The target is a bacterial carrier domain-containing protein, or possibly one domain of it. Its site is a mostly helical surface where aromatic and aliphatic side chains lie among acidic ones, and the binder is a helical miniprotein of 67 residues. All structures and effects described here are computed, not measured.

Target sequence: MREAELKEIIFRELHNVAPEADPASLSPEENIREALDIDSYDFLQFLIAIDEAIGVEIPEADYEDVFTMGGLLNYLSVRVR

Starting binder sequence: SEEERERLRKRNIARVFIKILREDPEFYRRNPEKLRSLFSFFKEHVGFGDDVRDEYEEFLSEYREVQ

A model of the two together, with the target as the first chain:
Amino acid sequence: MREAELKEIIFRELHNVAPEADPASLSPEENIREALDIDSYDFLQFLIAIDEAIGVEIPEADYEDVFTMGGLLNYLSVRVR
Amino acid sequence: SEEERERLRKRNIARVFIKILREDPEFYRRNPEKLRSLFSFFKEHVGFGDDVRDEYEEFLSEYREVQ
Repeated sequence: MREAELKEIIFRELHNVAPEADPASLSPEENIREALDIDSYDFLQFLIAIDEAIGVEIPEADYEDVFTMGGLLNYLSVRVR
Repeated sequence: SEEERERLRKRNIARVFIKILREDPEFYRRNPEKLRSLFSFFKEHVGFGDDVRDEYEEFLSEYREVQ
């Protein structure tokens, strides 16, 4: 799957949990939660929605790998089909 | 088996719920409606069946400590 398609899905699901957020403004190194002012509950909802949308589960052991947009894109890109 | 895969998936999700409560309990103490929503979300995605007994008992323990 192409990075642009992944970004569209990620942005859609971020909007669903944080409608006021502007995820297009994130640099790859920024922490998603801190930059968009998303609490841990909203971030969990987002990750579960990602699993539902593209079939990639992010287990607790890998949770720290997806705190940034760059980390999340990389995590998903090697796992989607 | 499909049953084992489903159990493993629920277990992995449960551990994320437990991690969230352990890492920032004061957020949930200050925001009790978020704590209640987290409980409902756990019920929806993990549940309280025997297949995940250890995991939900750990979640409930953390949940009680936050209240």

Each step mutates the template, meaning the best binder so far, and is compared with it.

We begin with R9→A/I20→K/S37→Q, which binds less favorably than the template in the modelled complex. On the binder's first helix, R9 makes a salt bridge to target D51, and I20 rests on target S40 and L44. On its third, S37 lies against target Y41. The variant cannot be placed reliably. Losing an ion pair and putting a charge beside a leucine could both hurt, but their effects cannot be separated.

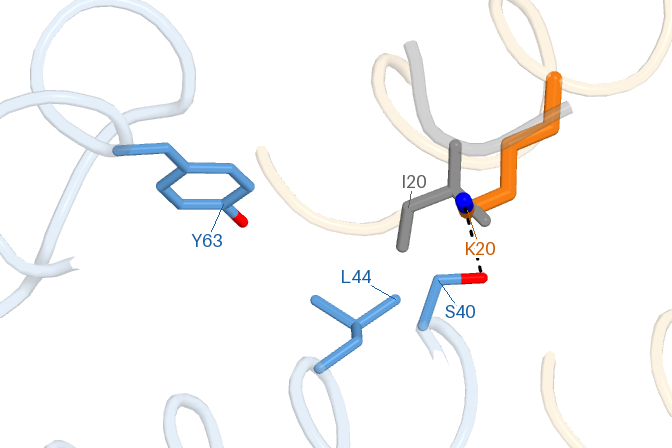
I20→K near target S40, L44 and Y63, with the old side chain in gray, the new one in orange and target residues in blue. Dashes in these pictures mark polar contacts in a single prediction; some don't hold up in repeat predictions, and the text doesn't count them.

By the model's reckoning, G47→V makes a weaker binder than the template. This loop glycine has no persistent contact with the target, and the variant's position is uncertain, so contacts offer no explanation. Perhaps the loop needs a backbone conformation that valine adopts poorly.

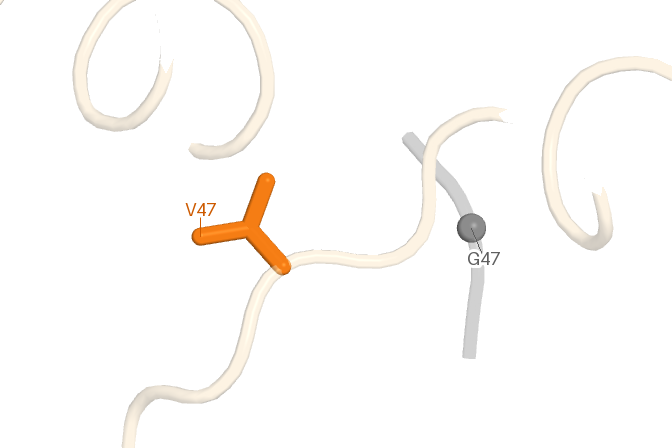
G47→V, overlaid on the template's pose, with no target residue near enough to draw.

Were the binder to take on H45→K, the predicted result would be a large improvement in binding. The histidine, on helix 3, sits against target I48. Lysine keeps that contact and adds a salt bridge to target E52. It probably suits this spot because its methylenes can cover a hydrophobic residue while its amine reaches a neighboring acid. This variant becomes the template.

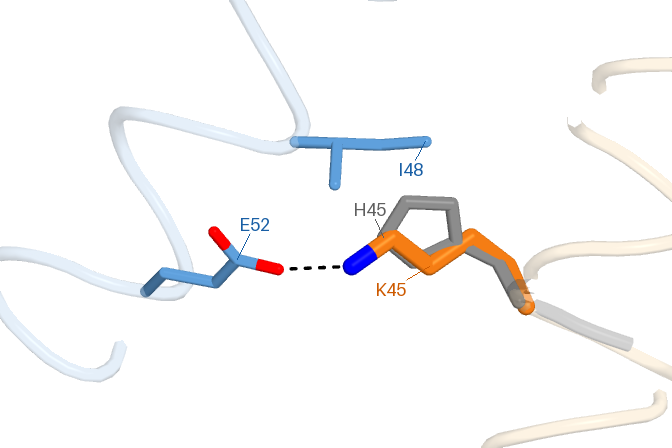
H45→K beside target I48 and E52.

After L8→E/N12→R/K34→A, predicted binding is sharply reduced. On binder helix 1, L8 makes no steady contact, while N12 hydrogen-bonds to target E57 and touches target P59. Binder K34, on helix 3, pairs with target D39 and D42 and lies along target Y41. No dependable pose emerges. Removing two salt bridges is a plausible cause, though the other mutations may contribute.

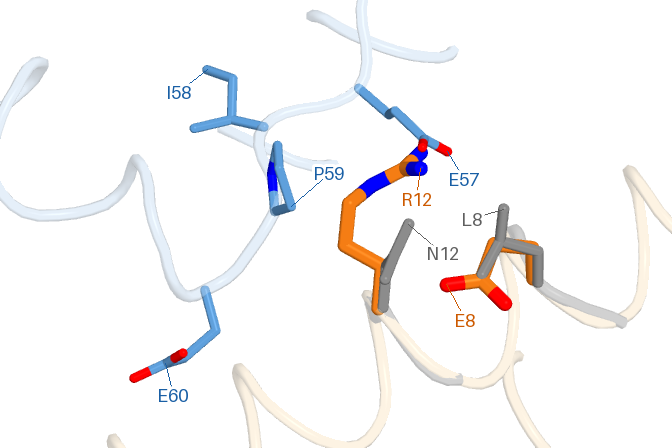
N12→R and L8→E, overlaid on the template's pose, near target E57, I58, P59 and E60.

Computed binding strength for Y28→L seems far lower than for the template. From helix 2, this tyrosine packs against target Y41 and hydrogen-bonds to both its backbone and target S40. Leucine has neither the ring nor the hydroxyl, which may be why the complex is no longer well defined.

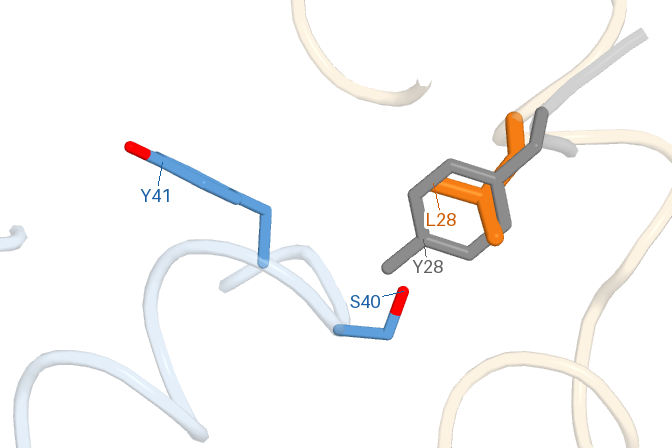
Y28→L beside target S40 and Y41.

In the modelled complex, E23→K binds much less favorably than the template. Binder E23, on helix 1, sits close to target E64, so reversing its charge might be expected to relieve repulsion. Yet the variant has no clear placement, and the contacts do not say why. Nearby like charges are not enough to justify a reversal.

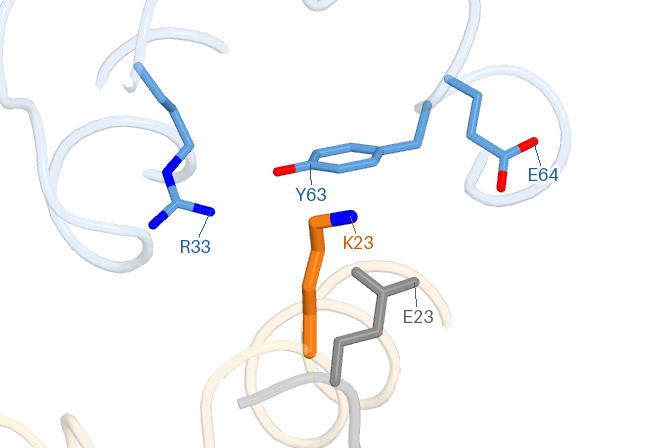
E23→K near target R33, Y63 and E64.

The model rates Y28→W a weaker binder than the template. Tryptophan still rests on target Y41 but makes neither of the tyrosine's hydrogen bonds. Binder K34 also lets go of target Y41 and D42, and binder N12 of target P59. An aromatic ring alone appears insufficient here, and the larger one may shift how the binder sits.

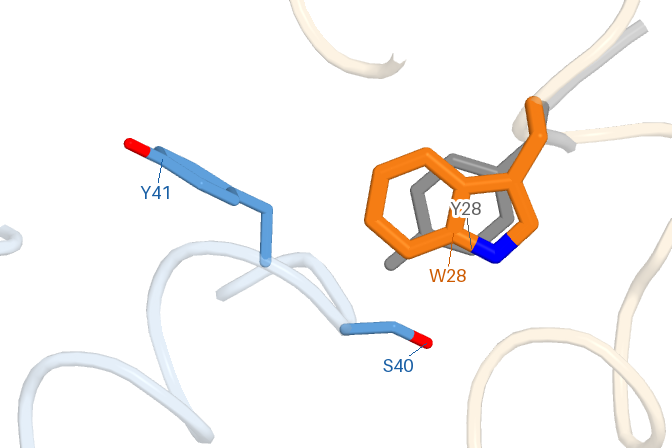
Y28→W beside target S40 and Y41.

With N12→K/R15→K/V16→Y, the expected result is a loss of binding strength. All three lie on helix 1. K12 trades the asparagine's hydrogen bond to target E57 for packing there and a salt bridge to target D51, while K15 loses the arginine's contact with target E60. Where valine touches target L44, E60 and Y63, Y16 keeps only L44 and turns to target I58, hydrogen-bonding to its backbone. Binder R9 gains a salt bridge to target E52, but binder F41 comes off target L44. The new polar contacts may not repay the lost packing.

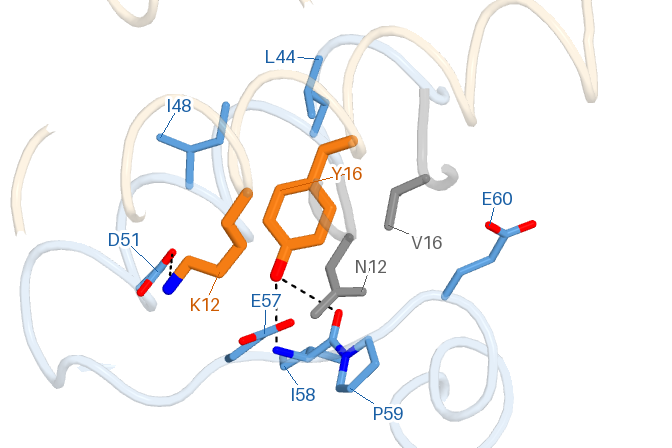
V16→Y and N12→K among target residues including L44, D51, E57 and I58.

Binding after F17→L is greatly improved, as a prediction. The phenylalanine on helix 1 touches only target L44, whereas leucine reaches target Y41 too. Around it, binder I20 gains target Y41, binder R9 settles against target D51, and binder N12 moves its hydrogen bond from target E57 to the backbone of target E60. Binder R15 and K19 stop packing against that glutamate. The smaller side chain probably lets the helix seat better on the hydrophobic patch. L17 joins K45 in the template.

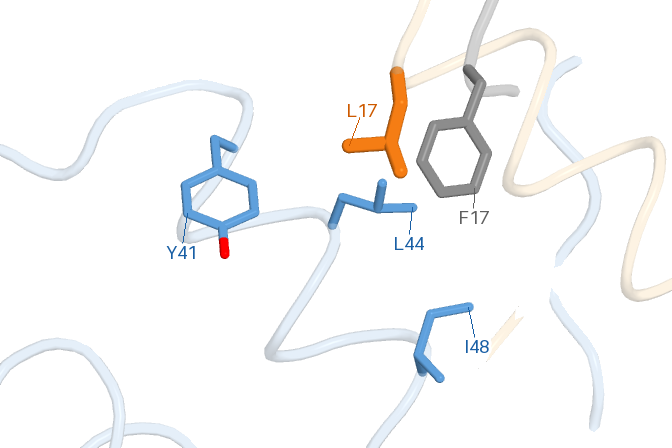
F17→L near target Y41, L44 and I48.

Predicted affinity for R9→K/F41→P/K45→A looks far below the template's, and its pose is unresolved. Binder F41, on helix 3, spans target Y41, L44, Q45 and I48. Proline removes that ring and may distort the helix. Alanine cannot pair with target E52, and lysine may not reproduce the arginine's hold on target D51 and E57. Any of these could matter.

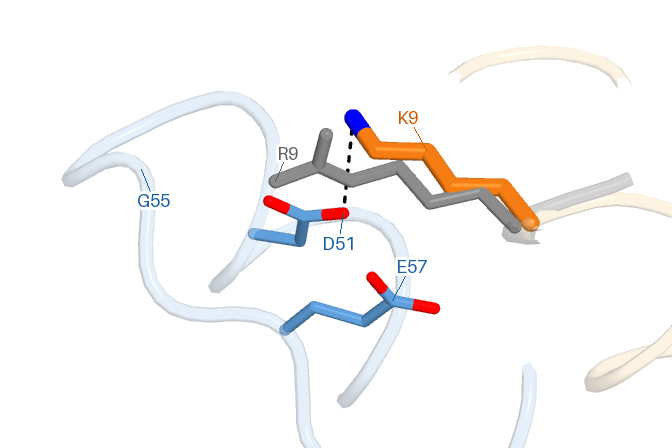
R9→K near target D51, G55 and E57.

Modelled with the target, E62→V binds about as favorably as the template. Neither side chain at this helix 4 position keeps contact with the target. Binder I20 picks up target L44 to no evident benefit, and the mutation is not kept.

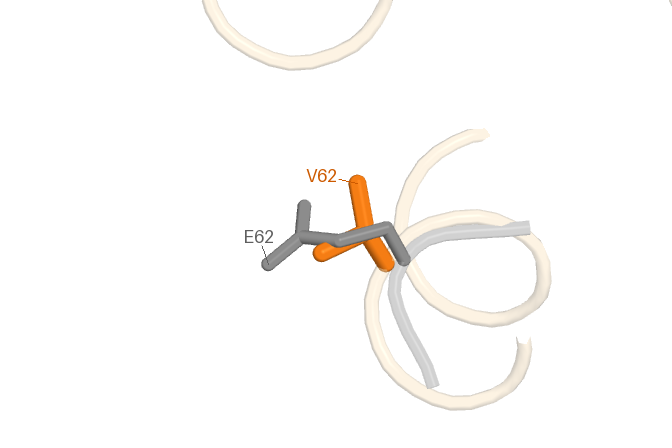
E62→V, with no target residue near enough to draw.

By the model's estimate, E55→L is about as good a binder as the template. This is another helix 4 position where neither residue engages the target, which probably explains the tolerance. Again binder I20 gains target L44, and again the template stands.

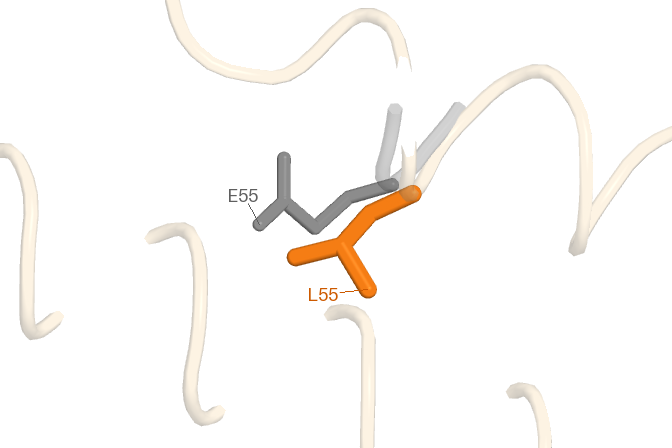
E55→L, with no target residue within drawing range.

Giving the binder F27→H/L38→V/F48→T is predicted to improve binding. On helix 2, F27 only grazes target D39, while histidine hydrogen-bonds to it, a more natural partner for a carboxylate. On helix 3, V38 still packs against target Y41, though without the backbone hydrogen bond seen with leucine. Binder position 48, in a loop, has no steady contact before or after, and binder I20 gains target L44. The histidine is an attractive explanation, but the credit belongs to the set, and all three enter the template.

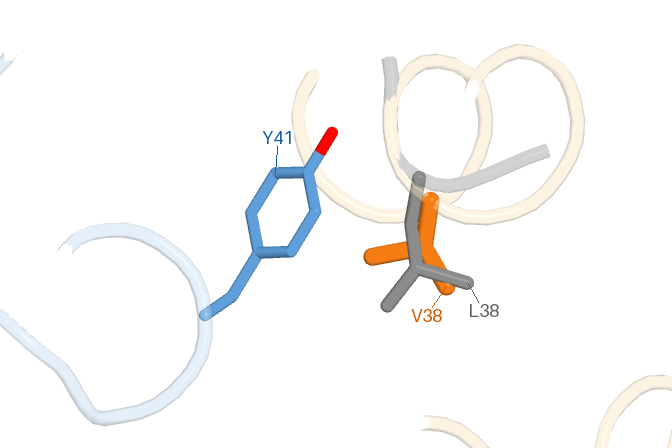
L38→V beside target Y41.

After N12→R/V16→Q/V38→I, computed binding is essentially unchanged. R12 gives up target P59 and the E60 backbone for a salt bridge to target E57. Q16 preserves the valine's packing against target L44, E60 and Y63 and hydrogen-bonds to the latter two, while I38 stays on target Y41. Binder R9 packs less against target D51 but pairs with target E52, and binder H27 and Y28 close on target D39. The exchanges seem to balance, and the template is retained.

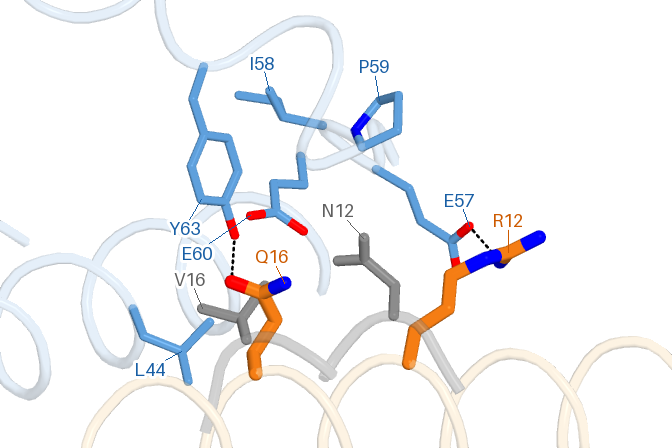
V16→Q and N12→R among target residues including L44, E57, E60 and Y63.

Modelled binding strength for V16→K/K34→N/V38→S seems far lower than for the template. These mutations put a charge by target L44, remove the salt bridges to target D39 and D42, and leave a small polar residue facing target Y41. There is no trustworthy pose to inspect. Both variants lacking binder K34 fare very poorly, although neither tests its loss alone.

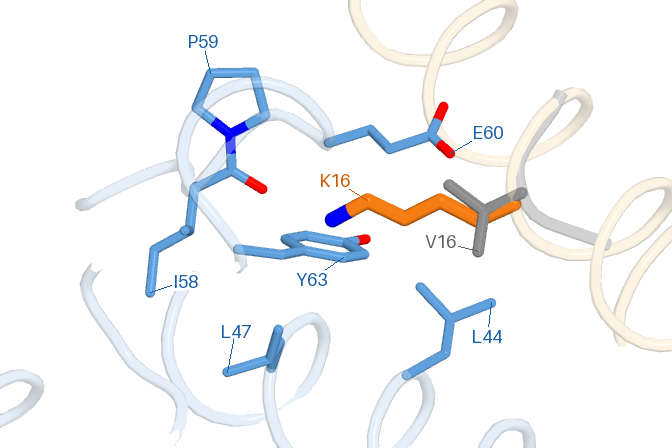
V16→K, overlaid on the template's pose, among target residues including L44, L47, E60 and Y63.

In the predicted complex, Y28→T binds less favorably than the template. Here the tyrosine only brushes target D39, S40 and Y41. Threonine makes no lasting contact, and binder H27 loses its hydrogen bond to target D39. The tyrosine may therefore help position helix 2 even when its own contacts are light.

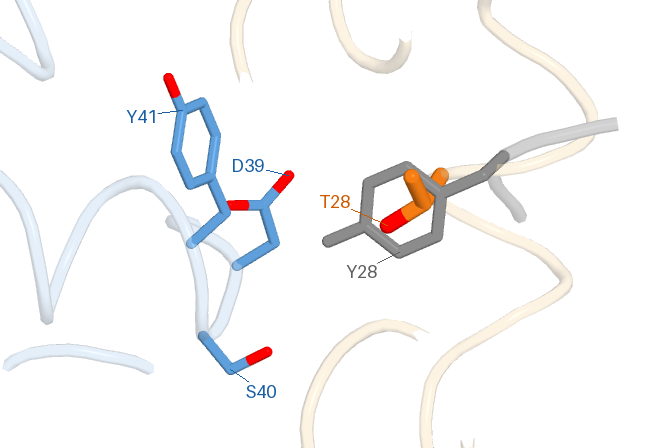
Y28→T near target D39, S40 and Y41.

The best design overall carries F17→L/F27→H/L38→V/H45→K/F48→T and is predicted to bind far better than the starting binder.

Final binder sequence: SEEERERLRKRNIARVLIKILREDPEHYRRNPEKLRSVFSFFKEKVGTGDDVRDEYEEFLSEYREVQ

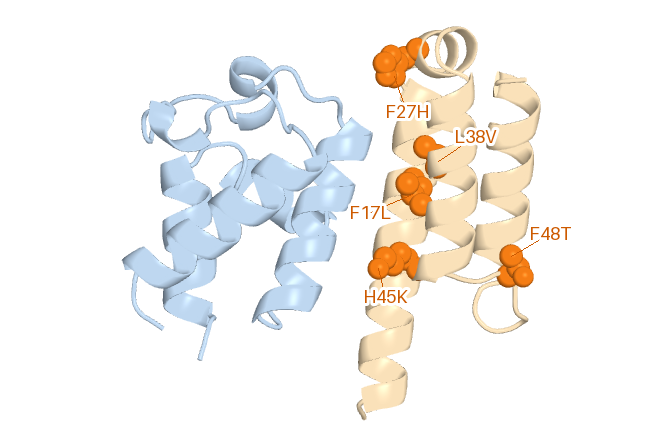
The final complex, with the target in pale blue, the binder in pale orange and side chains that differ from the start as orange spheres.

The predictions favor a binder that covers target Y41, L44 and I48 with well-fitted hydrophobic side chains, supplied here by binder I13, V16, L17, I20, V38 and F41. Leucine is much preferred to phenylalanine at binder position 17. Glutamine at 16 and isoleucine at 38 are tolerated in the one combination tried.

Around that patch, they favor positive charges that reach the target's acids: binder R9 to target D51, K19 to target E60, K34 to target D39 and D42, and K45 to target E52, with only K45 tested alone. Binder N12, H27 and S37 add hydrogen bonds, and tyrosine outranks leucine, tryptophan and threonine at binder position 28.

They disfavor lysine at binder position 23 and valine in place of the loop glycine at 47. On the less certain evidence of combined mutations, they also argue against lysine at 16 or 20, tyrosine at 16, proline at 41, and stripping the salt bridges from the rim of the hydrophobic patch.